Designing a minibinder against MftB

The target was the mycofactocin biosynthesis chaperone MftB from Pedobacter.

Target sequence: MSLYPIAVVYEDVTYHFQVSEYPHYDELRCKFNVYYCGELVATFTPGKDHILHLCKKYGNVKDQLLDLVAEQIEKLYRYGFFLQ

Starting binder sequence: SDEAELRRQYEALRAAMREGDPGFDVSPLQAAVRRALAPYPRHLRFGMQFLDDLALGRFPSAEALEREFEAFTEFMDVALEMVAEYEERERRR

All structures were predicted, and every effect on binding was judged from those models rather than measured.

The first trial, p.Arg42Gln/p.Glu74Gly, sharply decreased predicted affinity. Binder Arg42, on helix 3, had rested against target Ile51, hydrogen-bonded to the Leu52 backbone and formed a salt bridge with target Glu74. The binder's own Glu74, on helix 4, had hydrogen-bonded to target His50. The variant could not be placed reliably, and neither replacement could be blamed alone.

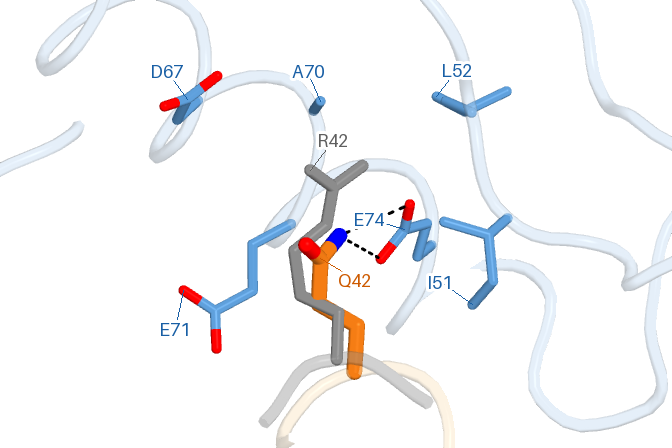
Binder p.Arg42Gln near target Ile51, Leu52 and Glu74, with the old side chain gray, the new one orange and target residues blue. Throughout, dashed lines are the polar contacts of just the one model drawn; some don't hold up in repeat predictions, and the text doesn't count them.

With p.Glu74Lys alone, the modelled interface deteriorated severely. The glutamate that had bonded to target His50 was gone, and no dependable binding position emerged. A positive charge may have been unwelcome so close to target Lys48.

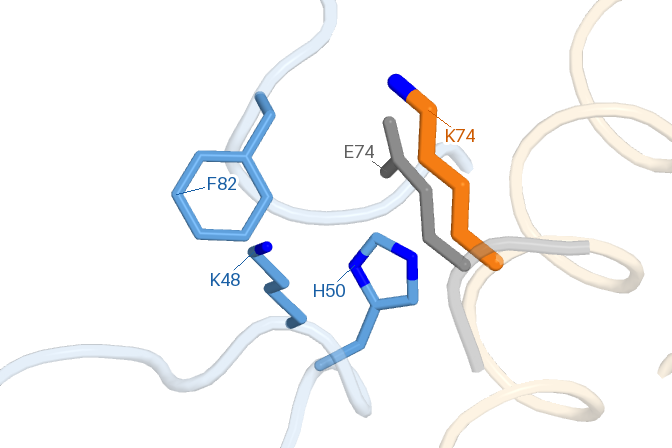
Binder p.Glu74Lys with target Lys48, His50 and Phe82.

Next, p.Asp77Glu left predicted affinity about the same and was not kept. Neither acid made steady contact with the target from this helix 4 position. Elsewhere, target Arg78 exchanged its packing against binder Gln49 for binder Glu68.

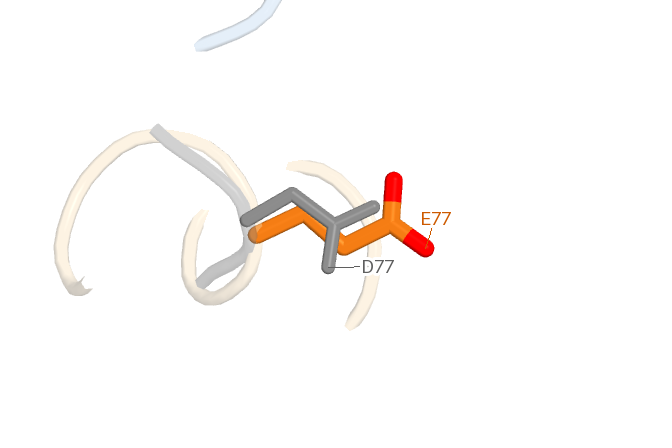
Binder p.Asp77Glu, with no target residue close enough to draw.

Predicted affinity decreased with p.Phe46Val. The helix 3 phenylalanine had lain against target His50, whereas valine only grazed Asp49, His50 and Ile51. Although still hydrophobic, valine was probably too short to fill the ring's place.

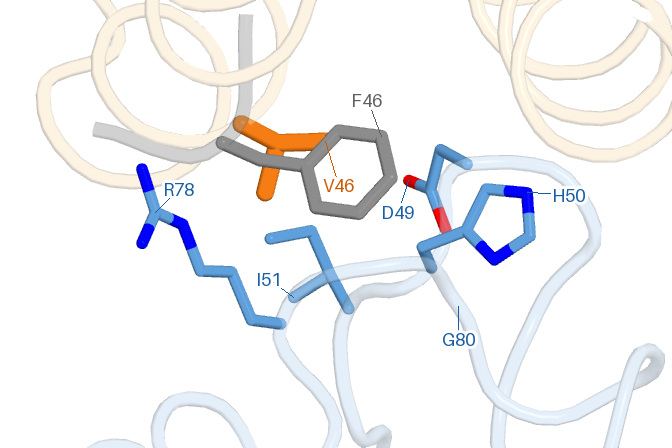
Binder p.Phe46Val beside target Asp49, His50 and Ile51.

The replacement p.Pro60Arg made little difference to the modelled interface, and the parent sequence stayed. Neither proline nor the long, charged arginine engaged the target consistently from this binder loop.

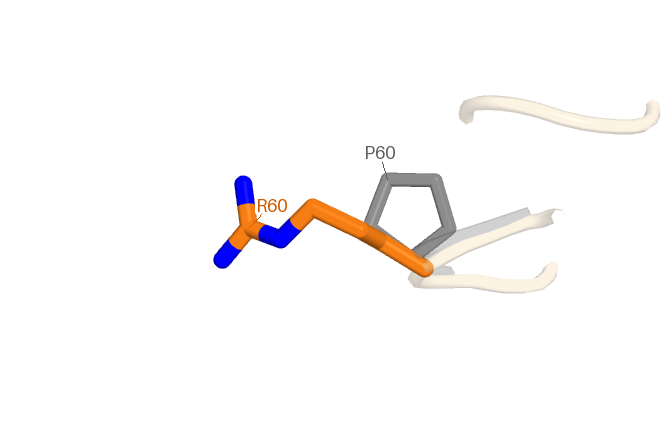
Binder p.Pro60Arg, with the old binder laid onto the new pose and no target residue within drawing range.

In the trial of p.Arg45Met/p.Glu74Tyr, predicted affinity fell steeply. Binder Arg45, on helix 3, had formed a salt bridge with target Glu74 and leaned on Lys75. Methionine could not supply that charge, and tyrosine replaced the binder's hydrogen-bond partner for target His50. Either loss could have mattered, as the new complex was too uncertain to interpret.

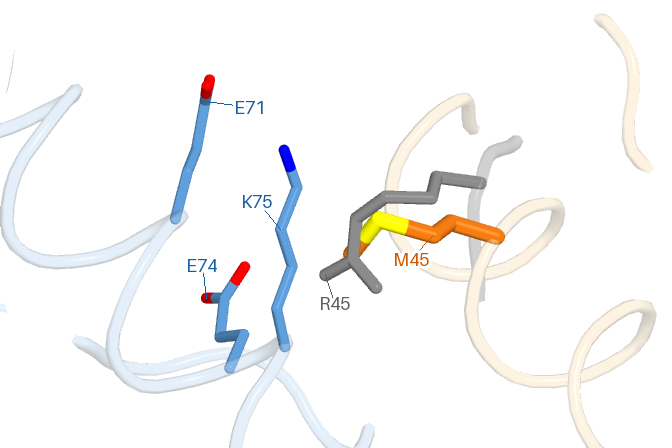
Binder p.Arg45Met near target Glu71, Glu74 and Lys75.

The modelled interface deteriorated with p.Phe46Tyr/p.Glu74Tyr. Both original binder residues had touched target His50, one by packing and one by hydrogen bonding. Keeping an aromatic ring at position 46 was not enough to give this pair a reliable placement.

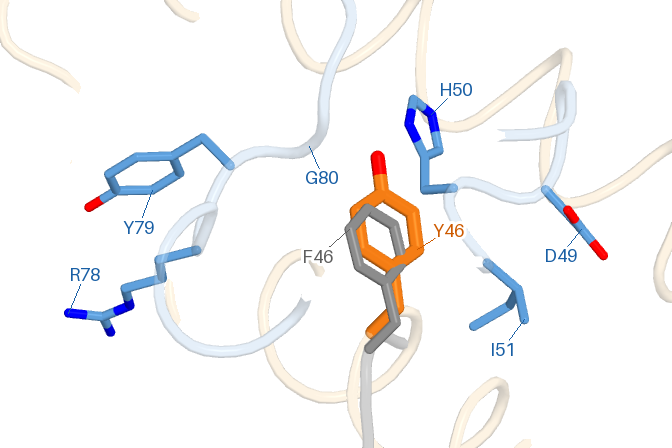
Binder p.Phe46Tyr among target residues including His50, Ile51 and Tyr79.

Combining p.Arg67Gln/p.Val78Thr greatly decreased predicted affinity. On binder helix 4, Arg67 had lacked a steady partner, while Val78 had sat against target Lys48 and Asp49. Threonine resembles valine in shape, but its polar hydroxyl may have disturbed that packing. With two replacements and an unresolved binding position, this remained a guess.

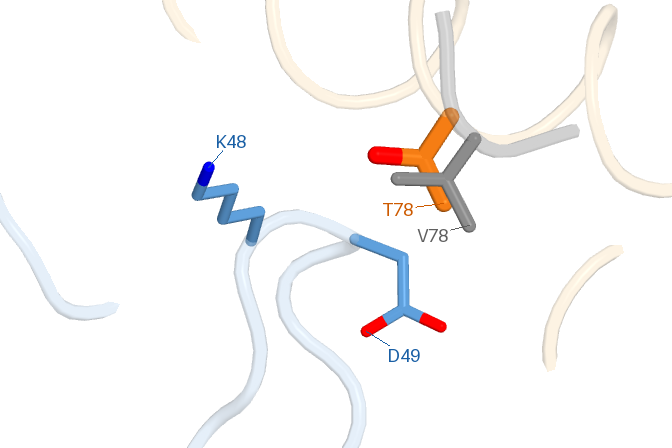
Binder p.Val78Thr beside target Lys48 and Asp49.

The single replacement p.Phe46Asn caused a large deterioration in the modelled interface. Without the ring that had covered target His50, the binder found no convincing position. Alongside the milder loss with valine, this suggested that both bulk and hydrophobicity mattered here.

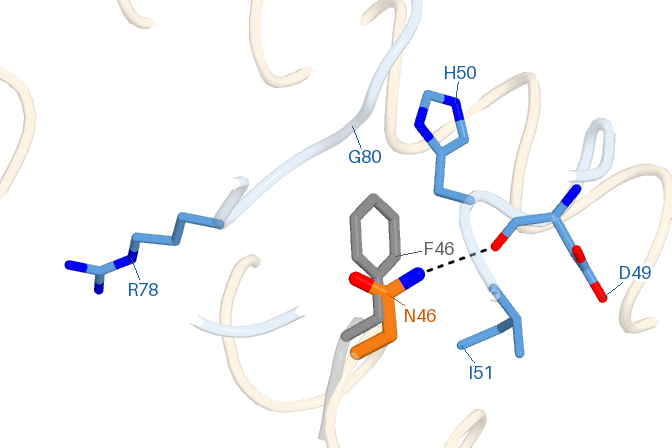
Binder p.Phe46Asn near target Asp49, His50 and Ile51.

Predicted affinity dropped markedly after p.Arg45Tyr/p.Gln49Tyr. These helix 3 replacements removed the salt bridge to target Glu74 and put a bulky ring where binder Gln49 had met target Arg78. Lost charge and crowding were both plausible causes, but the model offered no trustworthy new contacts.

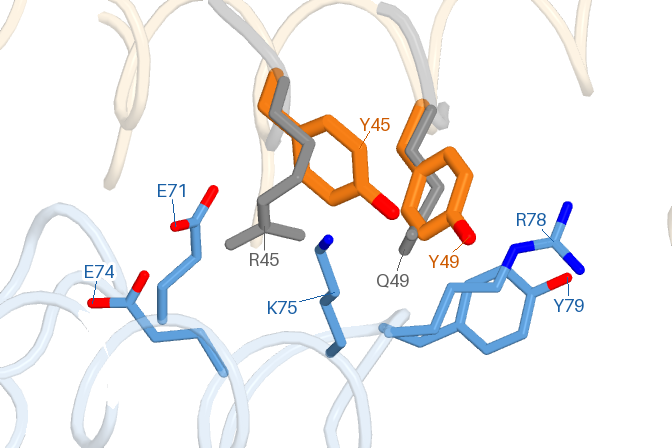
Binder p.Arg45Tyr/p.Gln49Tyr with target Glu74, Lys75, Arg78 and Tyr79.

With p.Arg42Leu/p.Phe46Ser, the modelled interface deteriorated badly. Leucine could not reproduce arginine's polar links to target Leu52 and Glu74, and serine offered little surface to target His50. The binder's placement became uncertain, consistent with the other small residues at position 46, though the two effects were not separated.

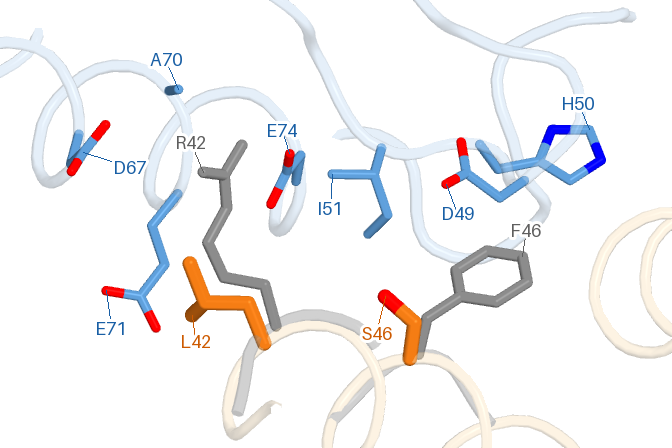
Binder p.Arg42Leu/p.Phe46Ser laid onto the earlier design's pose, near target His50, Ile51 and Glu74.

The pair p.Glu68Ala/p.Asp77Glu increased predicted affinity, and both entered the parent sequence. Ala68, on helix 4, touched target Tyr79 as the glutamate had, while Glu77 had no steady partner. Target Tyr79 gained packing from binder Phe46 and a hydrogen bond from binder Asp53, although binder Arg58 came near the like-charged target Arg78. Since p.Asp77Glu alone had changed little, the likelier contributor was alanine, whose small size may have let Tyr79 settle against the binder.

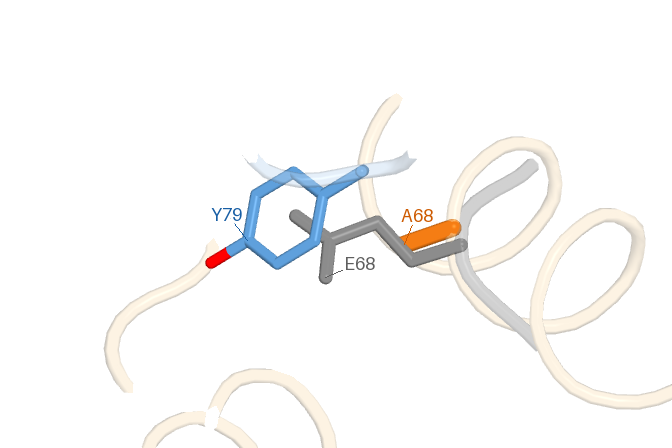
Binder p.Glu68Ala beside target Tyr79.

Against this new parent sequence, p.Leu65Glu/p.Glu74Asn left predicted affinity essentially unchanged and was not retained. Position 65, on helix 4, had no lasting target contact before or after. Asn74 merely brushed target Lys48 and His50, and binder Arg67 picked up contact with target Phe82. The hydrogen bond from binder Glu74 to His50 thus appeared dispensable in this setting.

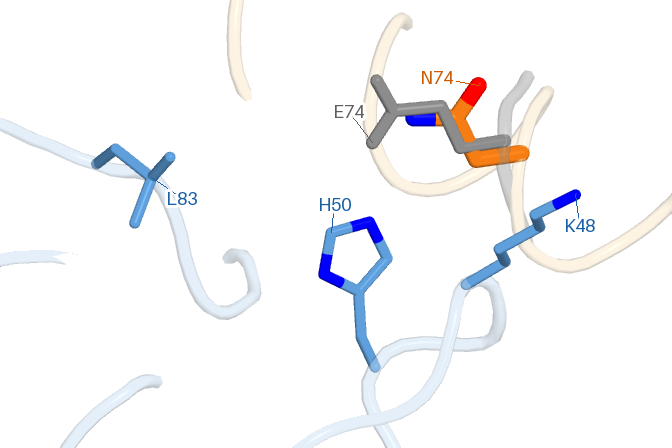
Binder p.Glu74Asn with target Lys48, His50 and Leu83.

The modelled interface improved with p.Gln49Met/p.Glu74Asn, and both were carried forward. In the parent sequence, Gln49 had hydrogen-bonded to the backbone of target Arg78. Methionine instead lay against Arg78 and Tyr79, and the binder backbone at Met49 and Phe50 hydrogen-bonded to Tyr79, with Phe50 adding packing. Asn74 traded the bond to target His50 for contact with Lys48. Binder Arg58 no longer sat near target Arg78, and binder Phe46 lost touch with target Gly80. A flexible, nonpolar methionine plausibly suited the tyrosine ring, but it was never tested alone.

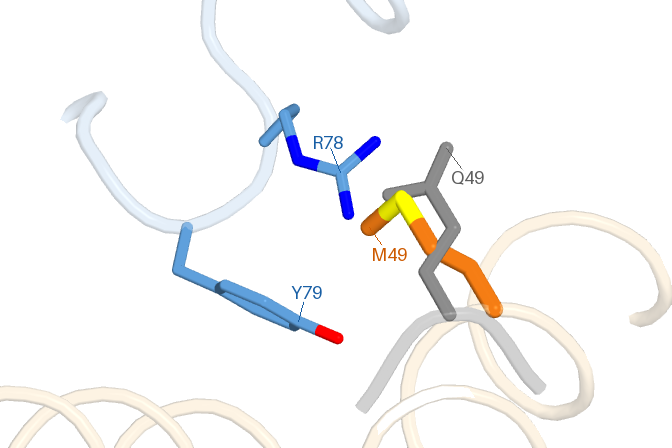
Binder p.Gln49Met beside target Arg78 and Tyr79.

A large decrease in predicted affinity followed p.Arg67Ala/p.Phe75Met. Both helix 4 positions kept their target partners, Leu83 and Asp49 respectively, so the local contacts explained little. Farther away, binder Phe46 regained target Gly80, while target Tyr79 lost its packing with Met49 and its hydrogen bonds to the binder backbone. The pair may have shifted how the helices met the target.

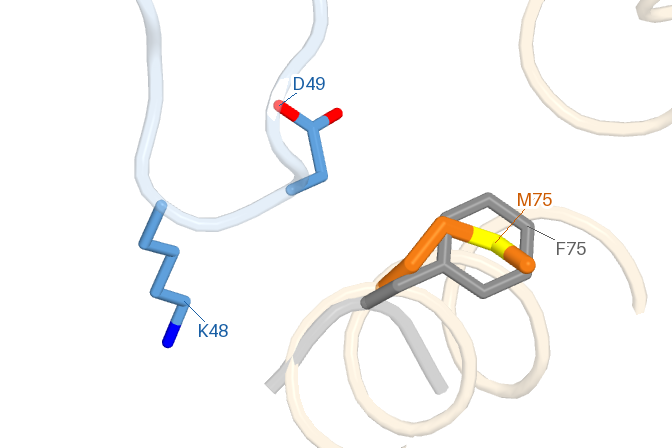
Binder p.Phe75Met near target Lys48 and Asp49.

With p.Gln30Arg, predicted affinity increased, and the replacement joined the parent sequence. Neither residue at this helix 2 position touched the target consistently, so the contacts did not explain the gain.

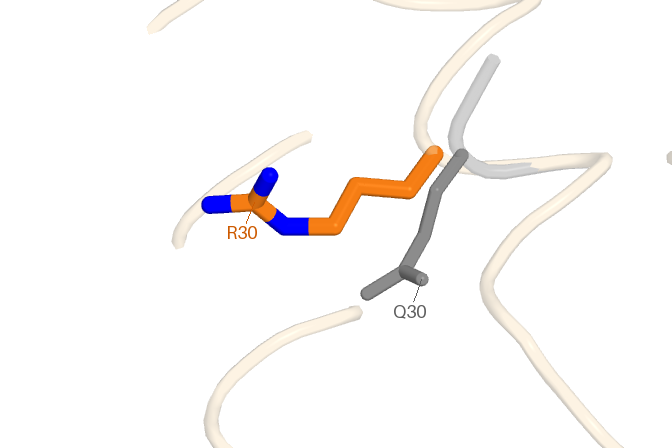
Binder p.Gln30Arg, with no target residue near enough to show.

The modelled interface deteriorated sharply with p.Phe46Ala/p.Ala71Val. Binder Phe46 had packed against target His50 and Tyr79, whereas alanine scarcely reached Ile51. Val71, on helix 4, preserved alanine's contacts with His50 and Tyr79, and binder Arg45 gained a salt bridge to target Glu71. Losing the ring was the likelier cause given earlier trials, though crowding by valine could not be excluded.

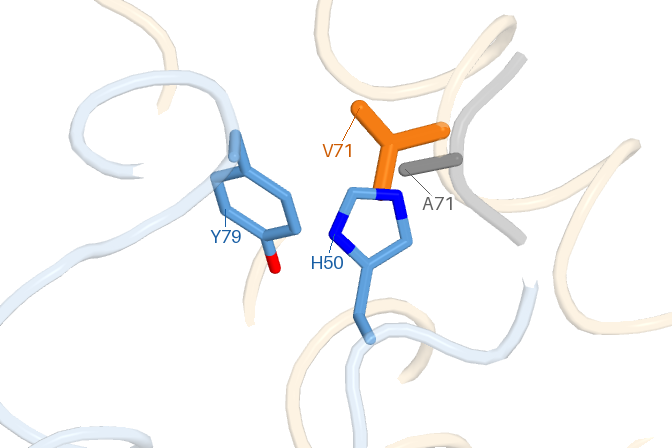
Binder p.Ala71Val beside target His50 and Tyr79.

The best design overall carried p.Gln30Arg/p.Gln49Met/p.Glu68Ala/p.Glu74Asn/p.Asp77Glu. Its interface was confidently modelled, and its predicted affinity was far above that of the starting binder.

Final binder sequence: SDEAELRRQYEALRAAMREGDPGFDVSPLRAAVRRALAPYPRHLRFGMMFLDDLALGRFPSAEALERAFEAFTNFMEVALEMVAEYEERERRR

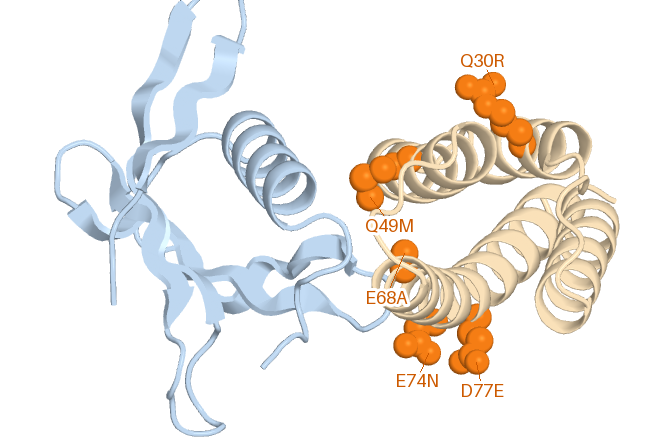
The final complex, with the target pale blue, the binder pale orange and side chains that differ from the start as orange spheres.

The predictions favored a binder whose helices 3 and 4 met target His50 and Tyr79 with mostly nonpolar side chains. That meant a large aromatic residue at binder position 46, flexible Met49, and small alanines at 68 and 71, with Phe50 and the loop residue Phe59 also touching Tyr79. Both improvements that changed contacts drew Tyr79 further into the interface.

Around this core, the models favored complementary polar groups. Binder Arg42 paired with target Asp67 and Glu74 and bonded to the Leu52 backbone, binder His43 hydrogen-bonded to target Asp49, and binder Asp53 engaged target Arg78 and Tyr79. Binder Arg45 rested on target Lys75. Binder Asn74, Phe75 and Val78 covered target Lys48 and Asp49, and binder Glu77 ultimately formed a salt bridge with Lys48.

The clearest things to avoid, by these predictions, were a smaller or small polar residue at binder position 46 and lysine at 74. Replacing binder Arg42, Arg45, Phe75 or Val78 also accompanied large decreases in predicted affinity, though each was tested only as part of a pair.